# Side-chain changes in a minibinder against Selenomonas FlgN

Target, FlgN from Selenomonas: MWQDFANTLNELNKTYKTLIELGKKKHQALVLVDMKTVEALLPQEEKLTATIAQLEKNRQNVLLKVAATSEKLGPDSKMTDILKLAPAGKTQELLQKLYTMLQATVQEARELSENNAVLIRAAMSAAAYHLNRIGGATVEPAYGKGGEVVSHRKNFDYNA

Starting minibinder, 64 residues: MSSSERKEEMEKLLRKIERKGATFEERYELYKELKEVVEEGELSEEDELYLLQGMLSVLKAFQA

The site spans two mostly helical stretches of FlgN. Target M35, V38 and L42 from one and I120, M124, A127, L131 and I134 from the other form a hydrophobic strip, bordered by charged K26, K36, E39, E45, E46 and R121. The starting binder lays helix 3 along this strip, while helix 2 adds aromatic contacts and helix 1 forms salt bridges.

All structures and outcomes here are computed predictions, with nothing measured. Each round alters the reference, meaning the best design so far, and every change is in the binder.

## Round 1: L49→E and Q53→S

In the starting design, binder L49 rests against target V38, L42 and I120, and binder Q53 touches target M35. With both replaced, the modelled interaction gets much weaker, and the reference stands. No reliable binding arrangement emerges. Burying a glutamate among hydrocarbon side chains is the likely problem, although the short serine may also cost packing.

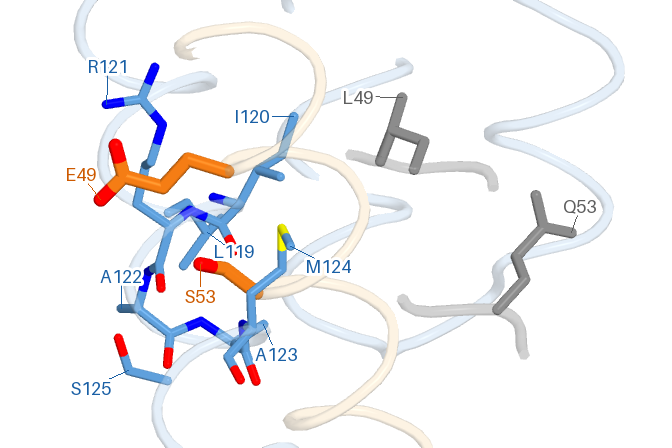
L49→E and Q53→S are overlaid on the earlier pose near target I120 and M124, with old side chains gray, new ones orange and target residues blue. These views use one predicted model apiece and draw its polar contacts as dashes; the description keeps to bonds found in a majority of the models.

## Round 2: E18→Y and E48→D

Binder E18 forms a salt bridge with target K36, while binder E48 pairs with target R121 and touches M124. The predicted effect is negative, and neither change is kept. Y18 finds no stable partner, and D48 retains only the contact with target M124. Tyrosine lacks the charge and aspartate is one carbon shorter, which plausibly explains the loss of both bridges.

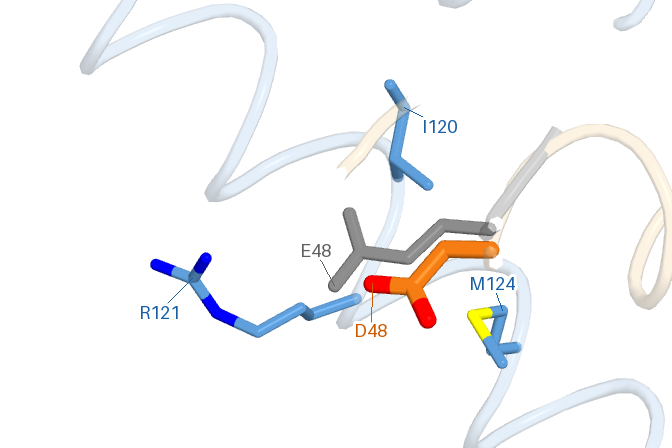
E48→D is shown with target I120, R121 and M124.

## Round 3: R15→Q and L56→K

Binder R15 pairs with target E39 but also lies near the positive K36. Binder L56 leans on target M35. This pair makes the modelled interaction far weaker and is dropped. The binder can no longer be placed with confidence. A lysine beside the nonpolar methionine, the loss of the arginine's salt bridge, or both could be responsible.

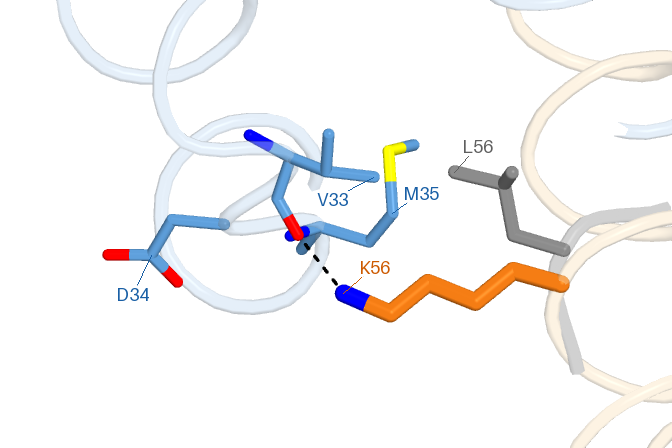
L56→K appears beside target V33, D34 and M35.

## Round 4: L49→A and L52→F

Both leucines lie on helix 3, with L49 against target V38, L42 and I120, and L52 against target M35, A123 and M124. The predicted effect is strongly negative, so the leucines stay. The variant has no dependable pose to inspect. Alanine may leave a cavity, while a rigid phenyl ring may crowd a space that accommodates leucine.

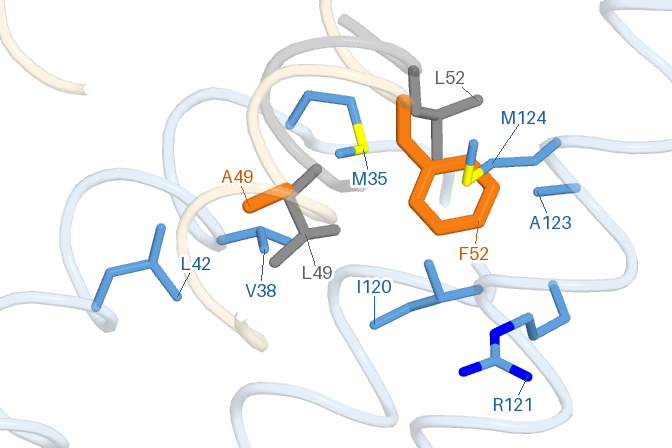
L49→A and L52→F are overlaid on the earlier pose among target M35, V38, L42, I120 and M124.

## Round 5: S3→E and Y31→F

Binder S3, early in helix 1, has no lasting target contact, and Y31 on helix 2 touches target L131. The modelled interaction gets stronger, and this variant becomes the reference. E3 remains out of contact, while F31 keeps target L131 and adds F156. Removing the hydroxyl may suit the ring to these nonpolar neighbours, though its contribution cannot be separated from that of E3.

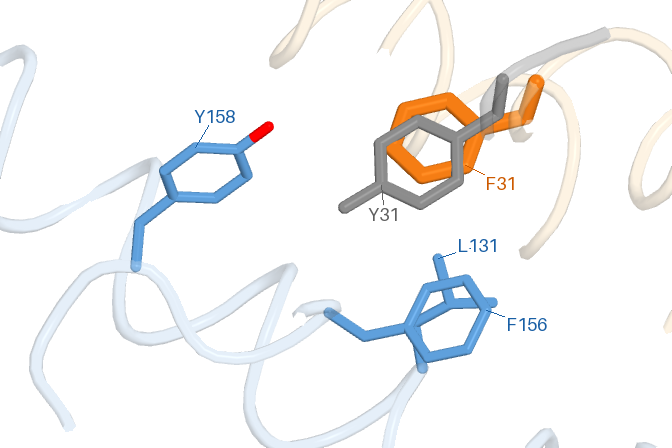
Y31→F is drawn with target L131, F156 and Y158.

## Round 6: L49→I and F62→Y

Binder L49 sits among target V38, L42 and I120, and F62, near the end of helix 3, meets target I134. The predicted effect is positive, and both changes carry forward.

Each new residue keeps its predecessor's partners. Elsewhere, binder Q53 gains contact with target E39, while binder Y28 and K35 lose target F156 and Y158, respectively. Isoleucine branches closer to the backbone and may fit the patch more snugly, but the contacts do not clearly explain the gain.

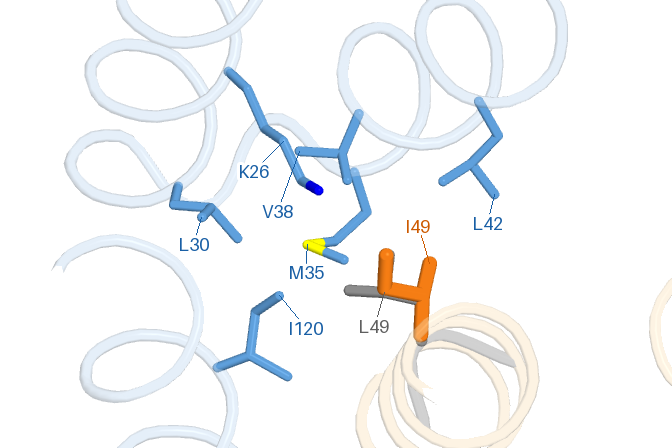
L49→I is shown among target M35, V38, L42 and I120.

## Round 7: E46→R and S57→A

On helix 3, binder E46 touches target L42, and binder S57 has no regular partner. The modelled interaction is essentially unchanged, so the reference is retained. R46 keeps the leucine contact and forms a salt bridge with target E46, binder Q53 gains a hydrogen bond to target E39, and A57 stays out of contact. The new polar pairings may only repay the cost of shedding water.

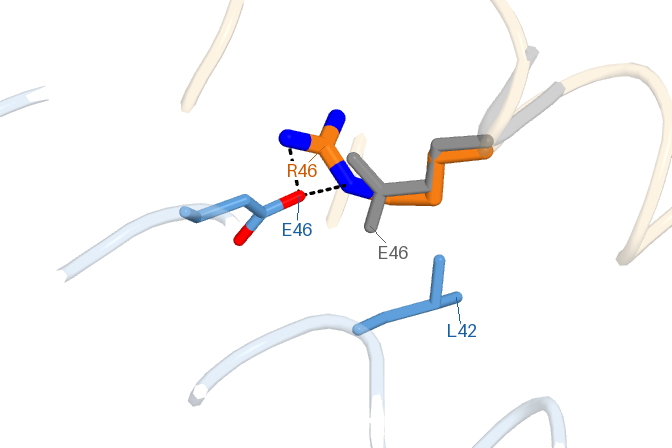
Binder E46→R appears with target L42 and E46.

## Round 8: Q53→K and M55→L

Binder Q53 contacts target M35 and E39, while binder M55 lies across target M124, A127, A128 and L131. A large negative predicted effect follows, and the pair is discarded. The binder adopts a different pose, with K53 at target L42 and salt-bridged to E46, and L55 against target M35, I120, A123 and M124. The new charge may draw the helix out of place, or branched leucine may fail to follow methionine's path.

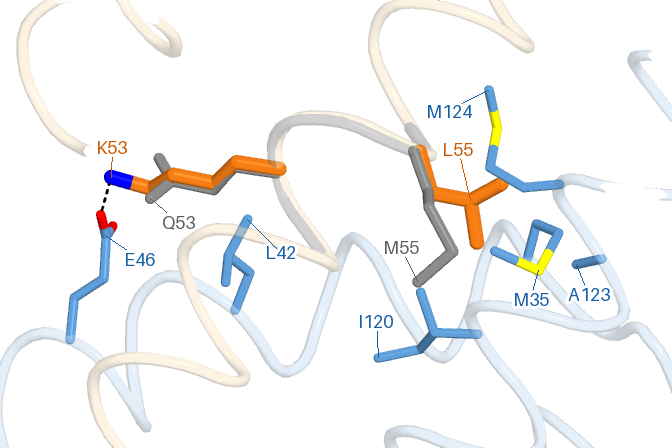
Q53→K and M55→L are shown near target M35, L42, E46 and M124, with the old binder laid onto the new pose.

## Round 9: E5→S and E45→D

Binder E5 makes no persistent target contact. Binder E45 bridges to target K26 and touches I120, although it sits near the target's own E45. The modelled interaction gets weaker, leaving the reference in place. S5 has no partner, and D45 only grazes target A117 and R121. Aspartate is probably too short to maintain the bridge, and a new hydrogen bond from binder Q53 to target E39 apparently does not compensate.

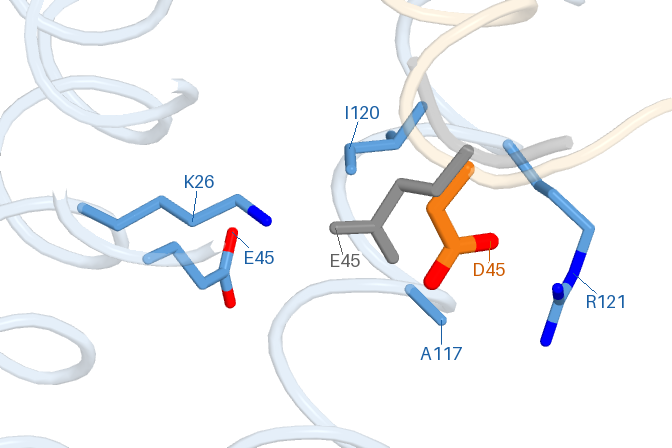
Binder E45→D is drawn with target K26, E45, A117, I120 and R121.

## Round 10: L43→P and Y50→E

Binder L43 lies in the loop before helix 3 without a steady partner, and Y50 brushes target E39 and L42. Here the predicted effect is negative, and both changes are set aside. Neither new residue holds a target contact, and binder Y28 loses target L131. The added carboxylate may be repelled by target E39, or proline may alter how the loop positions the helices.

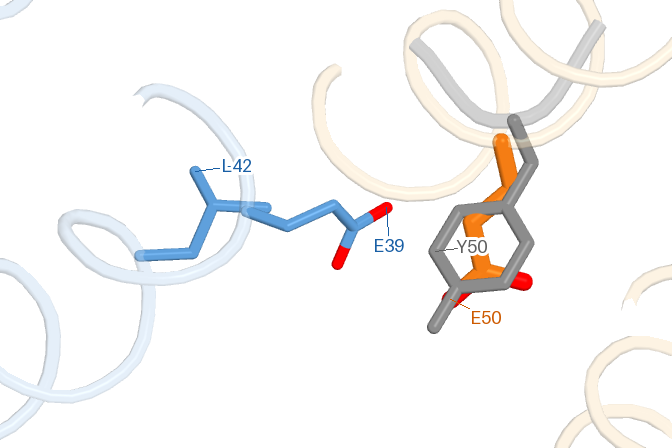
Y50→E is shown beside target E39 and L42.

## Round 11: K35→N and M55→W

Binder K35 on helix 2 has no stable contact in the reference, whereas M55 covers target M124, A127, A128 and L131. The modelled interaction becomes much weaker, and the variant is dropped. No trustworthy pose is found. The small target alanines probably let helix 3 approach closely, leaving too little room for tryptophan, although an effect of N35 cannot be excluded.

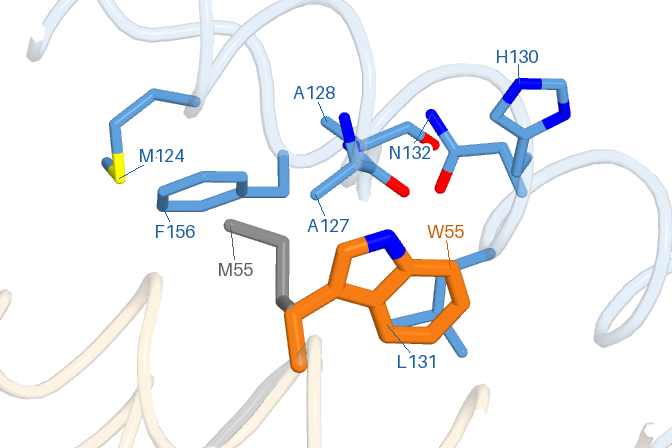
M55→W is overlaid on the earlier pose near target M124, A127, A128 and L131.

## Round 12: L43→M and Q53→M

The binder's loop residue L43 does not engage the target, while Q53 lies against target M35 and E39. Together the changes have a positive predicted effect and give the new reference. M43 remains unengaged, and M53 keeps the same partners as glutamine. A flexible nonpolar chain may pack better on target M35 and the carbon stem of E39, but an indirect contribution from the loop is also possible.

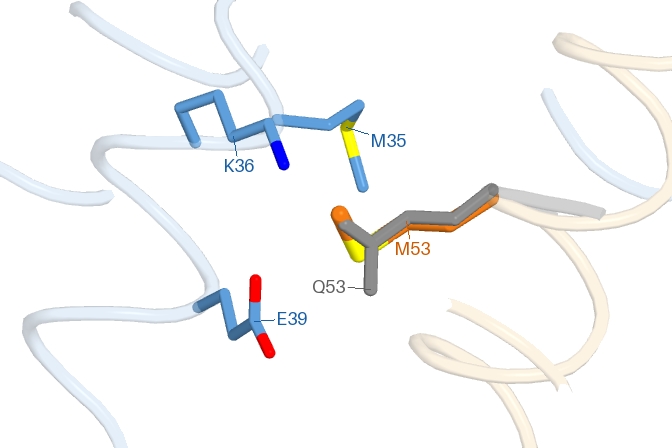
Q53→M appears with target M35, K36 and E39.

## Round 13: E45→I and L51→W

Binder E45 pairs with target K26 and rests on I120, and binder L51 touches target M124. The result is a far weaker modelled interaction, so the reference holds. In a shifted pose, I45 meets target A117, W51 contacts target M124 and P141, and binder F31 leaves target L131. Losing the salt bridge may free this end of helix 3, and the bulky indole could add to the displacement.

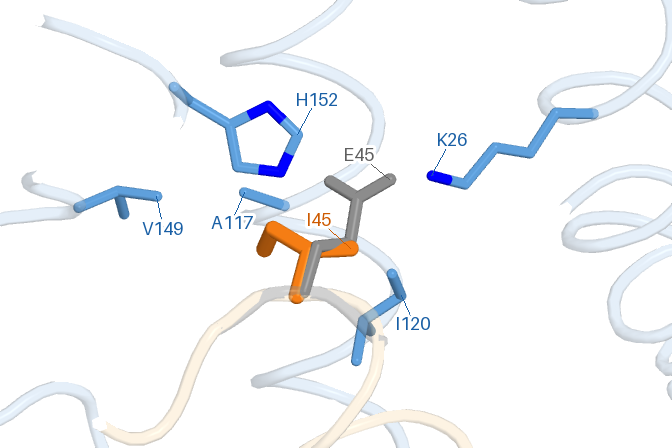
E45→I is shown near target K26, A117 and I120, with the old binder laid onto the new pose.

## Round 14: E45→Y and Y62→L

These positions lie at opposite ends of helix 3, with E45 at target K26 and I120, and Y62 on target I134. The predicted effect is sharply negative, and neither change is adopted. The binder shifts, Y45 touches target L19 and hydrogen-bonds to target E45, and L62 has no lasting contact. Binder E48 also loses target R121 and M124. Altering both ends at once may remove the contacts that align the helix.

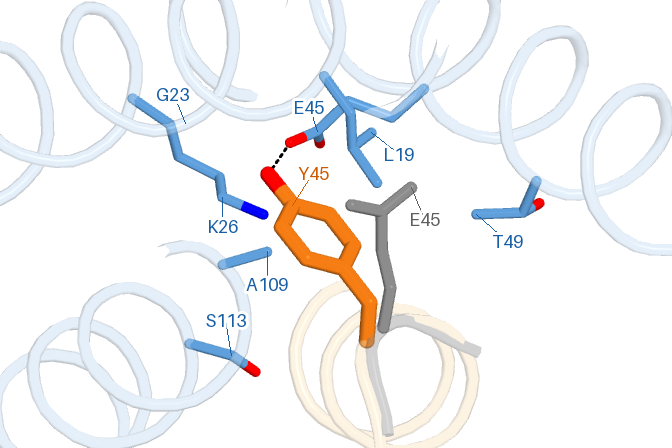
Binder E45→Y is drawn near target L19, K26 and E45, with the old binder laid onto the new pose.

## Round 15: E18→D and M53→I

Binder E18 bridges to target K36, and binder M53 contacts target M35 and E39. The modelled interaction weakens, and the reference is kept. D18 loses the bridge despite retaining its charge, which suggests that reach matters. I53 keeps methionine's partners, but binder Y50 loses a hydrogen bond to target E39, so either change could contribute.

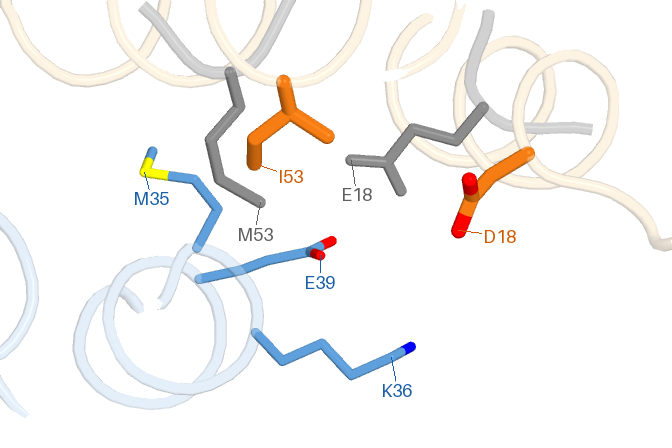
E18→D and M53→I are shown with target M35, K36 and E39.

## Round 16: F31→Y and I49→L

Both changes restore starting residues. Binder F31 touches target L131, and binder I49 contacts target V38, L42 and I120. The predicted effect is negative, so F31 and I49 remain.

Y31 still meets target L131, but L49 no longer reaches target L42. Binder E18, Y28 and E46 lose target K36, L131 and L42, respectively, while binder L56 gains target M35. This suggests that F31, I49 or both help seat the wider interface.

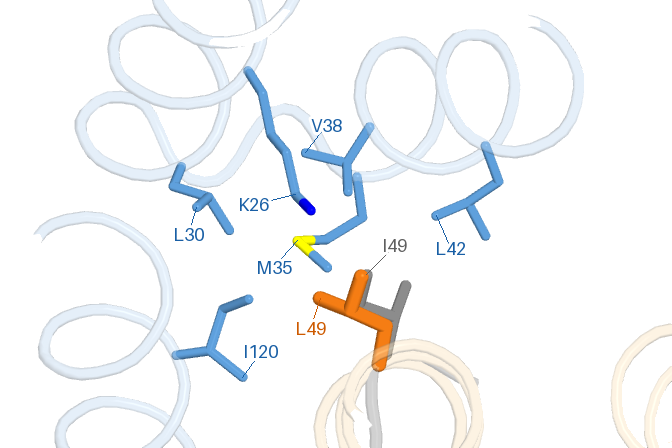
I49→L appears among target M35, V38, L42 and I120.

## Round 17: E48→I and M53→F

Binder E48 pairs with target R121 and lies on M124, while binder M53 meets target M35 and E39. The modelled interaction gets much weaker, and the pair is not retained.

The pose moves, with I48 keeping only target M124 and F53 settling against target V33, M35 and V38. Binder F31 and K35 gain target V139, but binder E18 and L52 lose target K36 and M35, respectively. The added hydrophobic contacts seem a poor exchange for the salt bridges.

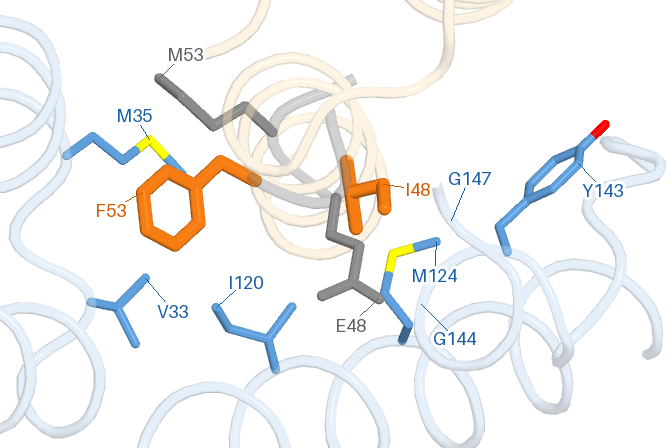
E48→I and M53→F are drawn with target V33, M35, I120 and M124.

## Round 18: E18→H and E39→H

Binder E18 pairs with target K36, whereas binder E39 on helix 2 has no consistent partner. The predicted effect is heavily negative, and the reference stands. In the displaced pose, H18 is out of contact and H39 touches target Y143. Binder Y28 loses target L131, and binder Y50 loses its hydrogen bond to target E39. Mostly neutral histidine is probably a poor partner for lysine, and H39 may encourage the shift.

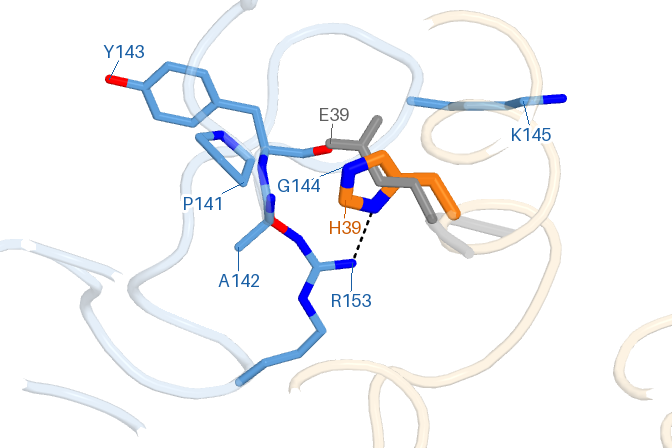
Binder E39→H is shown near target P141, Y143 and K145, with the old binder laid onto the new pose.

## The final design and what FlgN favors

The best design comes from round 12 and carries S3→E, Y31→F, L43→M, L49→I, Q53→M and F62→Y. Its modelled interaction is far stronger than that of the start, and its interface is predicted with confidence.

Final sequence: MSESERKEEMEKLLRKIERKGATFEERYELFKELKEVVEEGEMSEEDEIYLLMGMLSVLKAYQA

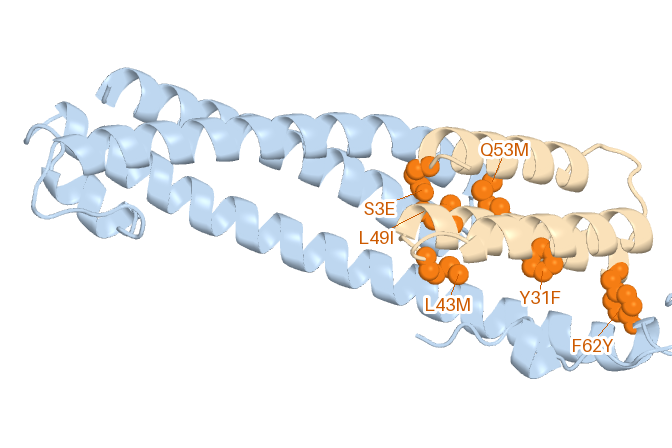
The final complex shows the target in pale blue and the binder in pale orange, with side chains that differ from the start as orange spheres.

The predictions favor medium-sized hydrophobic side chains along binder helix 3. I49 fits against target V38, L42 and I120, binder L52 and M53 share target M35, and binder M55 spans the surface from target M124 to L131, supported by binder L51, V58 and L59. Aromatic residues at binder positions 24, 28, 31 and 62 cover the end of the strip around target L131 and I134.

At the rim, the predictions favor glutamate at binder positions 18, 45 and 48, with the charge and length to reach target K36, K26 and R121, respectively. Aspartate loses the bridge at each. Binder K7 and R15 complement target E46 and E39, and binder Y50 hydrogen-bonds to the latter.

Because the changes come in pairs, preferences at single positions remain inferences. Within that limit, the predictions argue against charges at binder positions 49, 53 and 56, a small residue at 49, bulky rings at 51, 52, 53 and 55, and shortening or neutralizing the rim glutamates.